Biochemist: The target is large ribosomal subunit protein bL17, from the Bacteroidota/Chlorobiota group.

Target sequence: MRHRVKGRKLKRTHSHRNALLKNLAGSLFLHKRIETTLAKAKELRSFAEPLITRARKGTLHDQRIVMSVLRNKEAAKELFRSVVPQVGERKGGYTRVVRTGIRLGDAAQMAIIELVDYNEAANQLAQARQEAREAAAQTKKEKDAEKASAGA

Starting minibinder: DDDFEIDDEELRKEVRRVLKRIKKRFPDLSDEQVKAARKLLESMTYFAYWFRDEEDPDFVSRILKKRIAKINKEEVSPEIKKAILKILLEQ

Folding the sequences together gives this model.
Amino acid sequence: MRHRVKGRKLKRTHSHRNALLKNLAGSLFLHKRIETTLAKAKELRSFAEPLITRARKGTLHDQRIVMSVLRNKEAAKELFRSVVPQVGERKGGYTRVVRTGIRLGDAAQMAIIELVDYNEAANQLAQARQEAREAAAQTKKEKDAEKASAGA
Amino acid sequence: DDDFEIDDEELRKEVRRVLKRIKKRFPDLSDEQVKAARKLLESMTYFAYWFRDEEDPDFVSRILKKRIAKINKEEVSPEIKKAILKILLEQ
């Protein structure tokens, strides 16, 4: 007569894509920036940012989700220990994807994905670009308004 | 497969055990205060579990202190938070 031999252990996800995405998220939280293809970086952004939001909220349910998704104790520890305090009051937009060029072997568009609160130089450049766009937009509005009133 | 997470029954048992000690220490808690303490305990107990194999007790203490300090619910007094922290660090 046989004893019980098999549990539900075989019902774990076996998706290689899911495992790669989990590993990339772990690397992102541990290293704060990583290089990958543009497509992977965009997918990783959609995957990682909800995890940061859940870690900030920190209910039991949120903690279970973070741990089950990452499956990497050190990455989860780093997310809660360092990333959550560093993002502070920010409510979204925790990552930035920056194109870095074409990889020669397969011509893949490459990118860096990084946690925005760990790159002050890039934050300053992005702010300067935004201010320049807003200034240009305001000048265009003023020019268009002057044209409209000048028809008298 | 790894036993990476505490199962729900084990978590509920541990929360009940700690809550019983809290209720003995603070016998005049309202139902709202008990409910709030239970939710805090659920979050803190699960959090403590995944750091259970951490050998640096100062790291575990620091992480739990930071976590409980972010709880700003008025239903759980500083004295109750301190008692919860003490009990969790004994384990």

Structural biologist: All the structures and binding outcomes here are computer predictions, not measurements.

Biochemist: The first step mutates the binder with F4M+Y46K. What happens?

Structural biologist: The pair is predicted to weaken binding. In the starting binder, loop residue F4 rests against target M67 and K73, while Y46 in helix 2 covers target L60, Q63 and R64. The variant has no reliable placement, so neither mutation can be singled out.

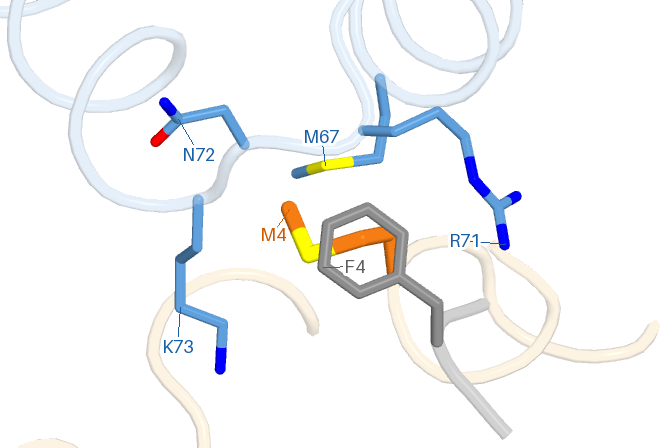
F4M overlaid on the parent's pose near target M67 and K73, with the old side chain gray, the new one orange and target residues blue. Each close-up shows one of several predicted models, with close polar atoms joined by dashes; the text counts only contacts that most of the models share.

Biochemist: What about K70N, in helix 3?

Structural biologist: It is predicted to strengthen binding greatly, and this variant becomes the parent sequence. K70 only grazes target V84, whereas N70 sits against target P85. Elsewhere, binder F4, E5 and S43 gain packing, while F47 loses its contacts with target Q63 and D53 its salt bridge to target K73. A shorter, neutral side chain may fit better beside this basic surface.

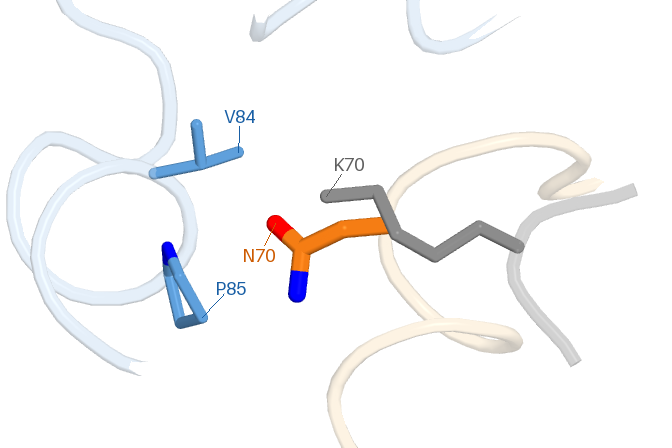
K70N beside target V84 and P85.

Biochemist: And F4M on its own?

Structural biologist: That is predicted to destabilize the complex. Methionine reaches the same target residues as phenylalanine, M67, K73 and K77. Binder W50 gains a backbone hydrogen bond to target K77, and binder E5 leaves target M67. Perhaps a rigid ring fills this spot better than a flexible chain.

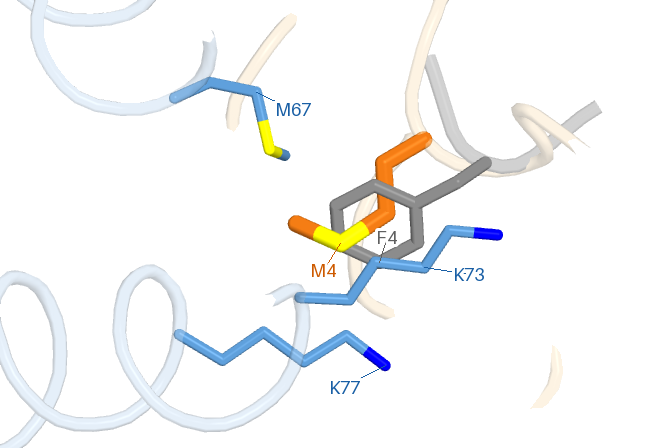
F4M with target M67, K73 and K77.

Biochemist: How does D1E+F4Q fare?

Structural biologist: Predicted binding is much weaker. D1 forms a salt bridge with target K73 and F4 packs alongside it, but neither replacement holds a lasting contact. The binder's N-terminal loop seems to lose its grip, through either mutation or both.

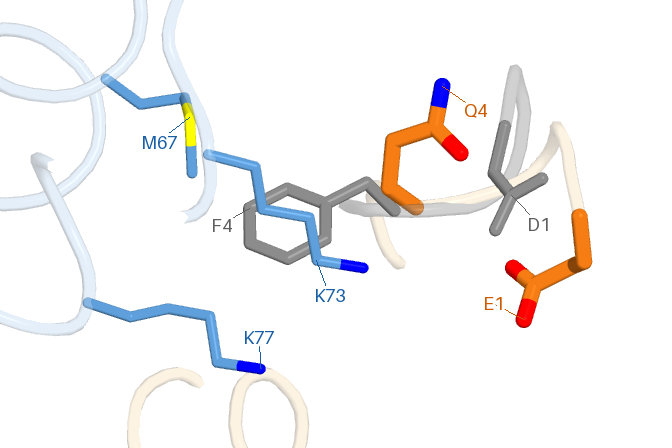
D1E+F4Q near target M67, K73 and K77.

Biochemist: What does L11F+F51L do?

Structural biologist: It is predicted to destabilize the complex severely. In the parent sequence, L11 in helix 1 meets target L60, and F51 in helix 2 lies against target K77 and R81. No dependable binding arrangement emerges for the variant. Both replacements are hydrophobic, which suggests that shape matters at one or both sites.

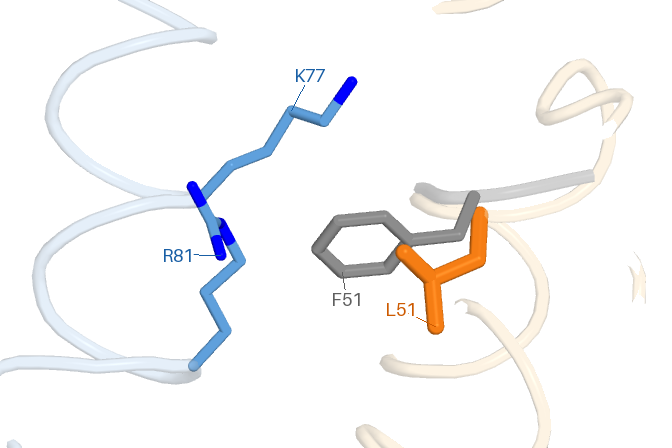
F51L superimposed on the parent's pose, beside target K77 and R81.

Biochemist: And L11E+E54H?

Structural biologist: Binding is predicted to weaken sharply, and the binder's position becomes uncertain. Loop residue E54 only brushes target K77, so I suspect the charge introduced beside target L60, although this step does not separate the two.

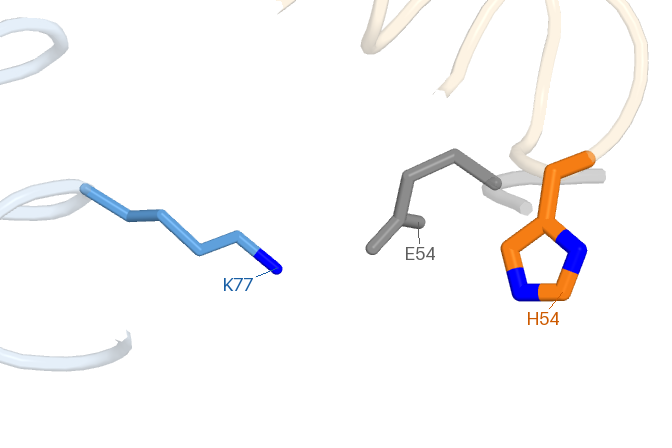
E54H laid over the parent's pose, near target K77.

Biochemist: What comes of D8G+E54N?

Structural biologist: The prediction is a far less stable complex, with no trustworthy structure to inspect. Glycine cannot make the salt bridge from binder D8 to target R64, and it may also loosen helix 1. The share due to E54N is unknown.

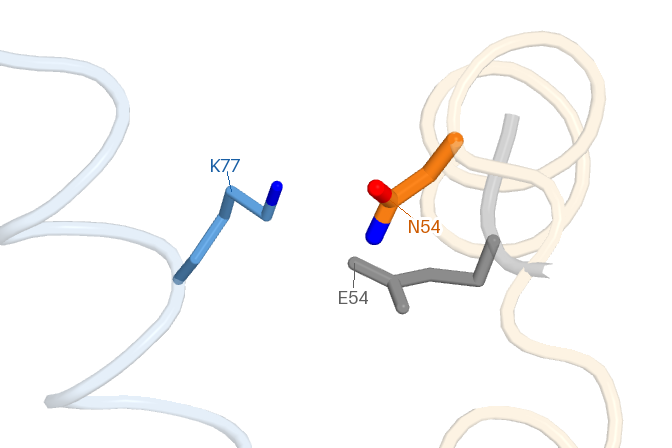
E54N placed on the parent's pose, next to target K77.

Biochemist: How about W50L+I63V?

Structural biologist: Together they are predicted to weaken binding. W50 in helix 2 spans target A76, K77 and F80, whereas leucine touches M67 and F80. In helix 3, valine keeps isoleucine's contact with target R81. Binder R67 also trades its hydrogen bond to the target's G58 backbone for one to Q63. Losing the broad indole ring is a plausible cause.

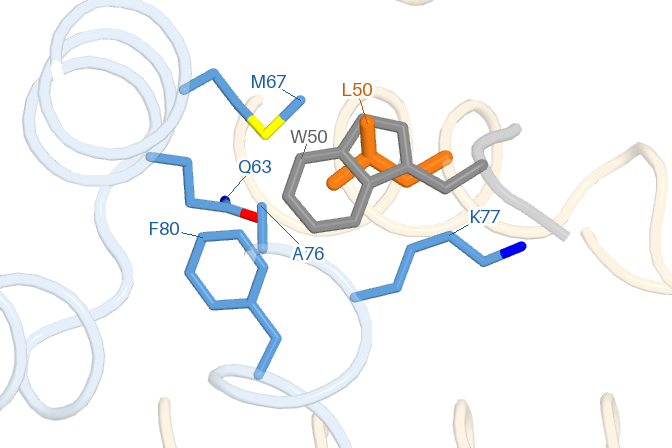
W50L among target M67, A76, K77 and F80.

Biochemist: What is the result for F4W?

Structural biologist: This mutation is predicted to destabilize the complex. Tryptophan retains target M67 and K73 but misses K77, and binder W50 loses target A76. Since methionine also falls short, the site appears to prefer phenylalanine's particular size and shape.

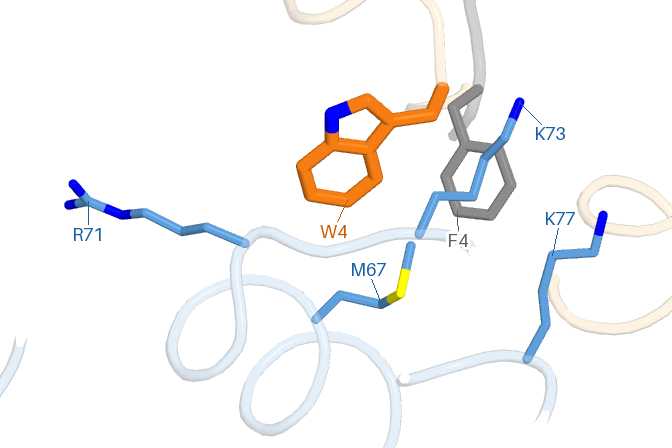
F4W alongside target M67, K73 and K77.

Biochemist: And Y46W?

Structural biologist: It is predicted to weaken binding substantially. Tryptophan keeps tyrosine's contacts with target L60, Q63 and R64 and adds M67. Binder R67 exchanges its hydrogen bond to target G58 for bonds to A55, K57 and Q63. These contacts do not readily explain the loss, though extra bulk might shift how the binder sits.

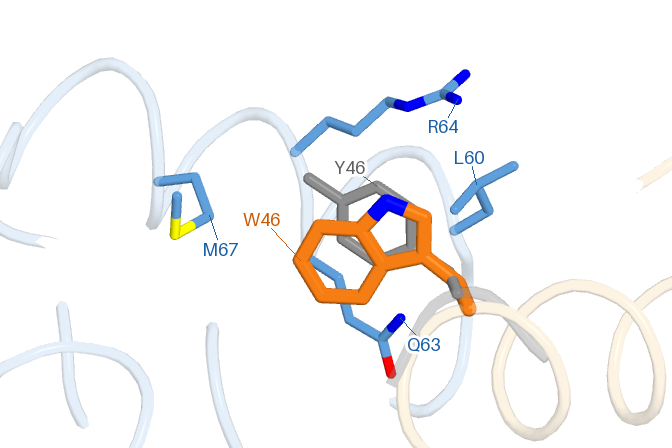
Y46W with target L60, Q63, R64 and M67.

Biochemist: What happens with F47P?

Structural biologist: A large destabilization is predicted. F47 normally lies against target F80 and R81, and the variant cannot be placed with confidence. Proline removes both the aromatic ring and a backbone hydrogen bond donor, so it probably distorts helix 2 as well.

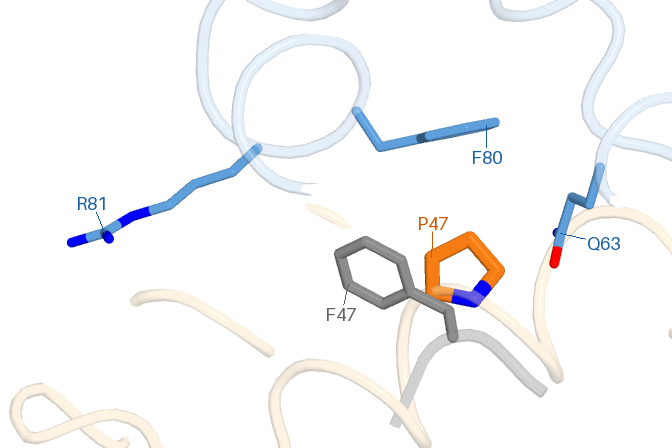
F47P mapped onto the parent's pose, near target Q63, F80 and R81.

Biochemist: How does L11N+E42D compare?

Structural biologist: It is predicted to bind far more weakly than the parent sequence, with no settled orientation. Binder L11 and E42, the latter in helix 2, both touch target L60. Making one polar and shortening the other could leave that leucine poorly covered.

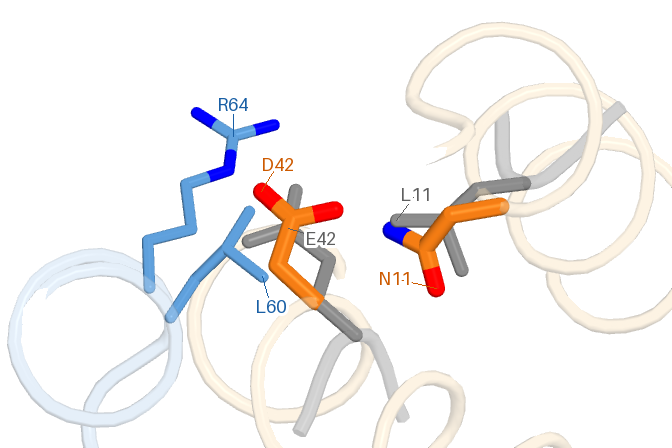
L11N+E42D near target L60 and R64.

Biochemist: What about D8Y+W50Q?

Structural biologist: These mutations are predicted to destabilize the complex greatly. They remove the charge that pairs with target R64 and the ring that covers target A76, K77 and F80. Either loss could matter, and the modelled arrangement is too uncertain to show new contacts.

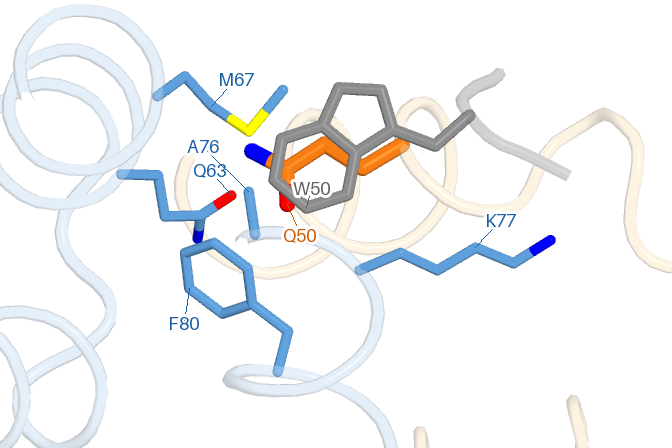
W50Q with target A76, K77 and F80.

Biochemist: And S43A+Y46N?

Structural biologist: This step is predicted to stabilize the complex, so both helix 2 mutations join K70N in the parent sequence. Alanine gives up serine's side-chain hydrogen bonds to target G58 and Q63, but keeps the T59 packing and the backbone bond to Q63. N46 still touches target L60 and now hydrogen-bonds to Q63, while the backbone of binder I6 gains a bond to target R64. A compact, neutral residue at 46 may let the surfaces settle together, but neither mutation is tested alone.

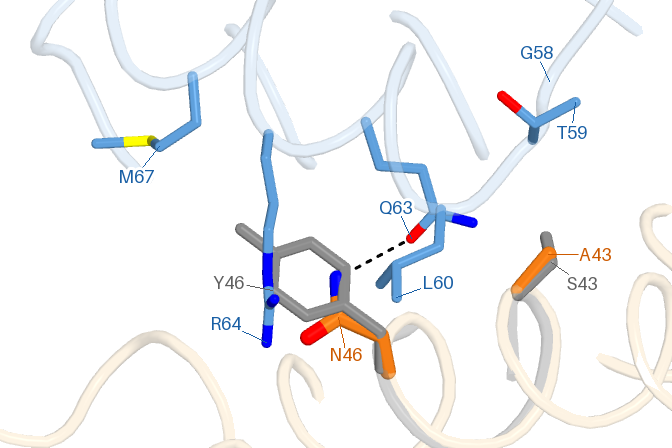
S43A+Y46N among target G58, T59, L60, Q63 and R64.

Biochemist: What does W50L+R67N do?

Structural biologist: It is predicted to weaken binding by a wide margin. Leucine keeps target K77 and F80 and picks up M67, but loses Q63 and A76. In helix 3, R67 bonds to the target's G58 backbone and leans on F80, whereas asparagine loses that bond and scarcely reaches F80. Both replacements may simply be too short.

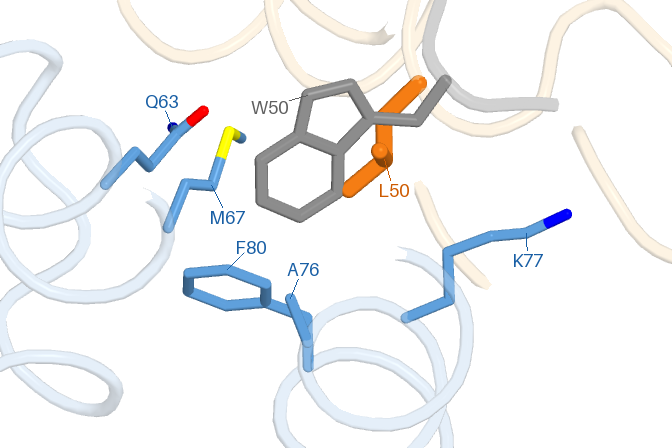
W50L beside target Q63, M67, A76, K77 and F80.

Biochemist: How about F4W+F47L?

Structural biologist: The complex is predicted to be less stable. W4 keeps target M67, K73 and K77, while L47 holds target F80 but loses R81. Hydrogen bonds from binder I6 to target R64 and from binder R67 to target G58 also disappear, with R67 turning to target A55 and R56. F4W alone is unfavorable in the earlier parent sequence, so F47L need not be responsible.

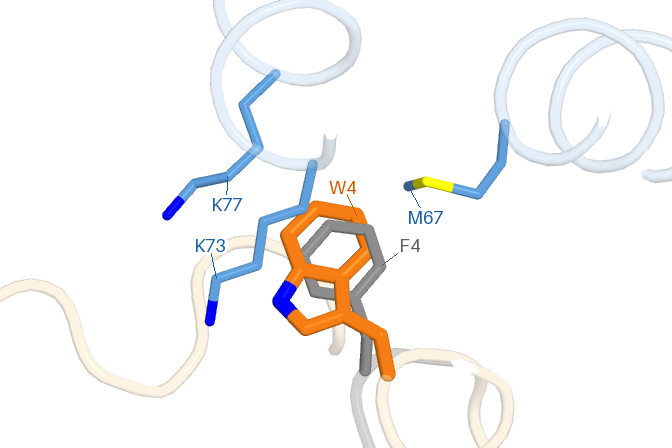
F4W next to target M67, K73 and K77.

Biochemist: Which design comes out best overall?

Structural biologist: The one carrying S43A+Y46N+K70N, which is predicted to bind far more strongly than the start, with a confidently modelled interface.

Its sequence is: DDDFEIDDEELRKEVRRVLKRIKKRFPDLSDEQVKAARKLLEAMTNFAYWFRDEEDPDFVSRILKKRIANINKEEVSPEIKKAILKILLEQ

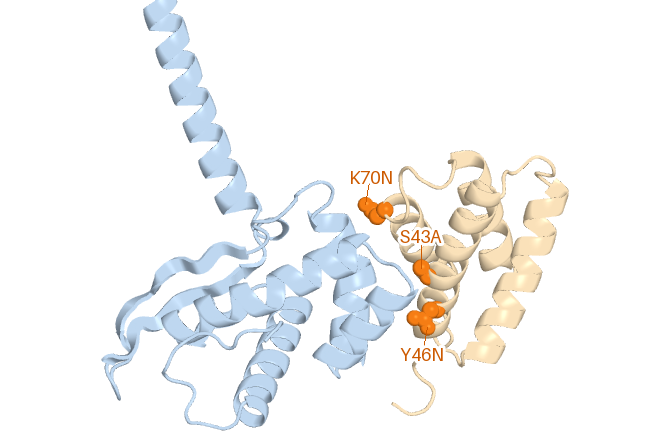
The whole final complex, with the target pale blue, the binder pale orange and side chains that differ from the start as orange spheres.

Biochemist: So what does this target want from a binder?

Structural biologist: The predictions favor aromatic side chains against target M67, F80 and the neighboring lysines and arginine. In the binder, that means phenylalanine at 4, 47 and 51 and tryptophan at 50, with the cleanest evidence at 4. They also favor keeping binder L11 and E42 over target L60, binder D8 paired with target R64, and the long binder R67 reaching the target's G58 backbone, though that support comes from paired mutations.

Compact, neutral residues are preferred elsewhere: asparagine at binder position 70 beside target P85, and alanine at 43 together with asparagine at 46 around target Q63. The predictions argue against tryptophan at 4 or 46 and proline at 47, and more tentatively against polar residues at 11 or smaller ones at 50.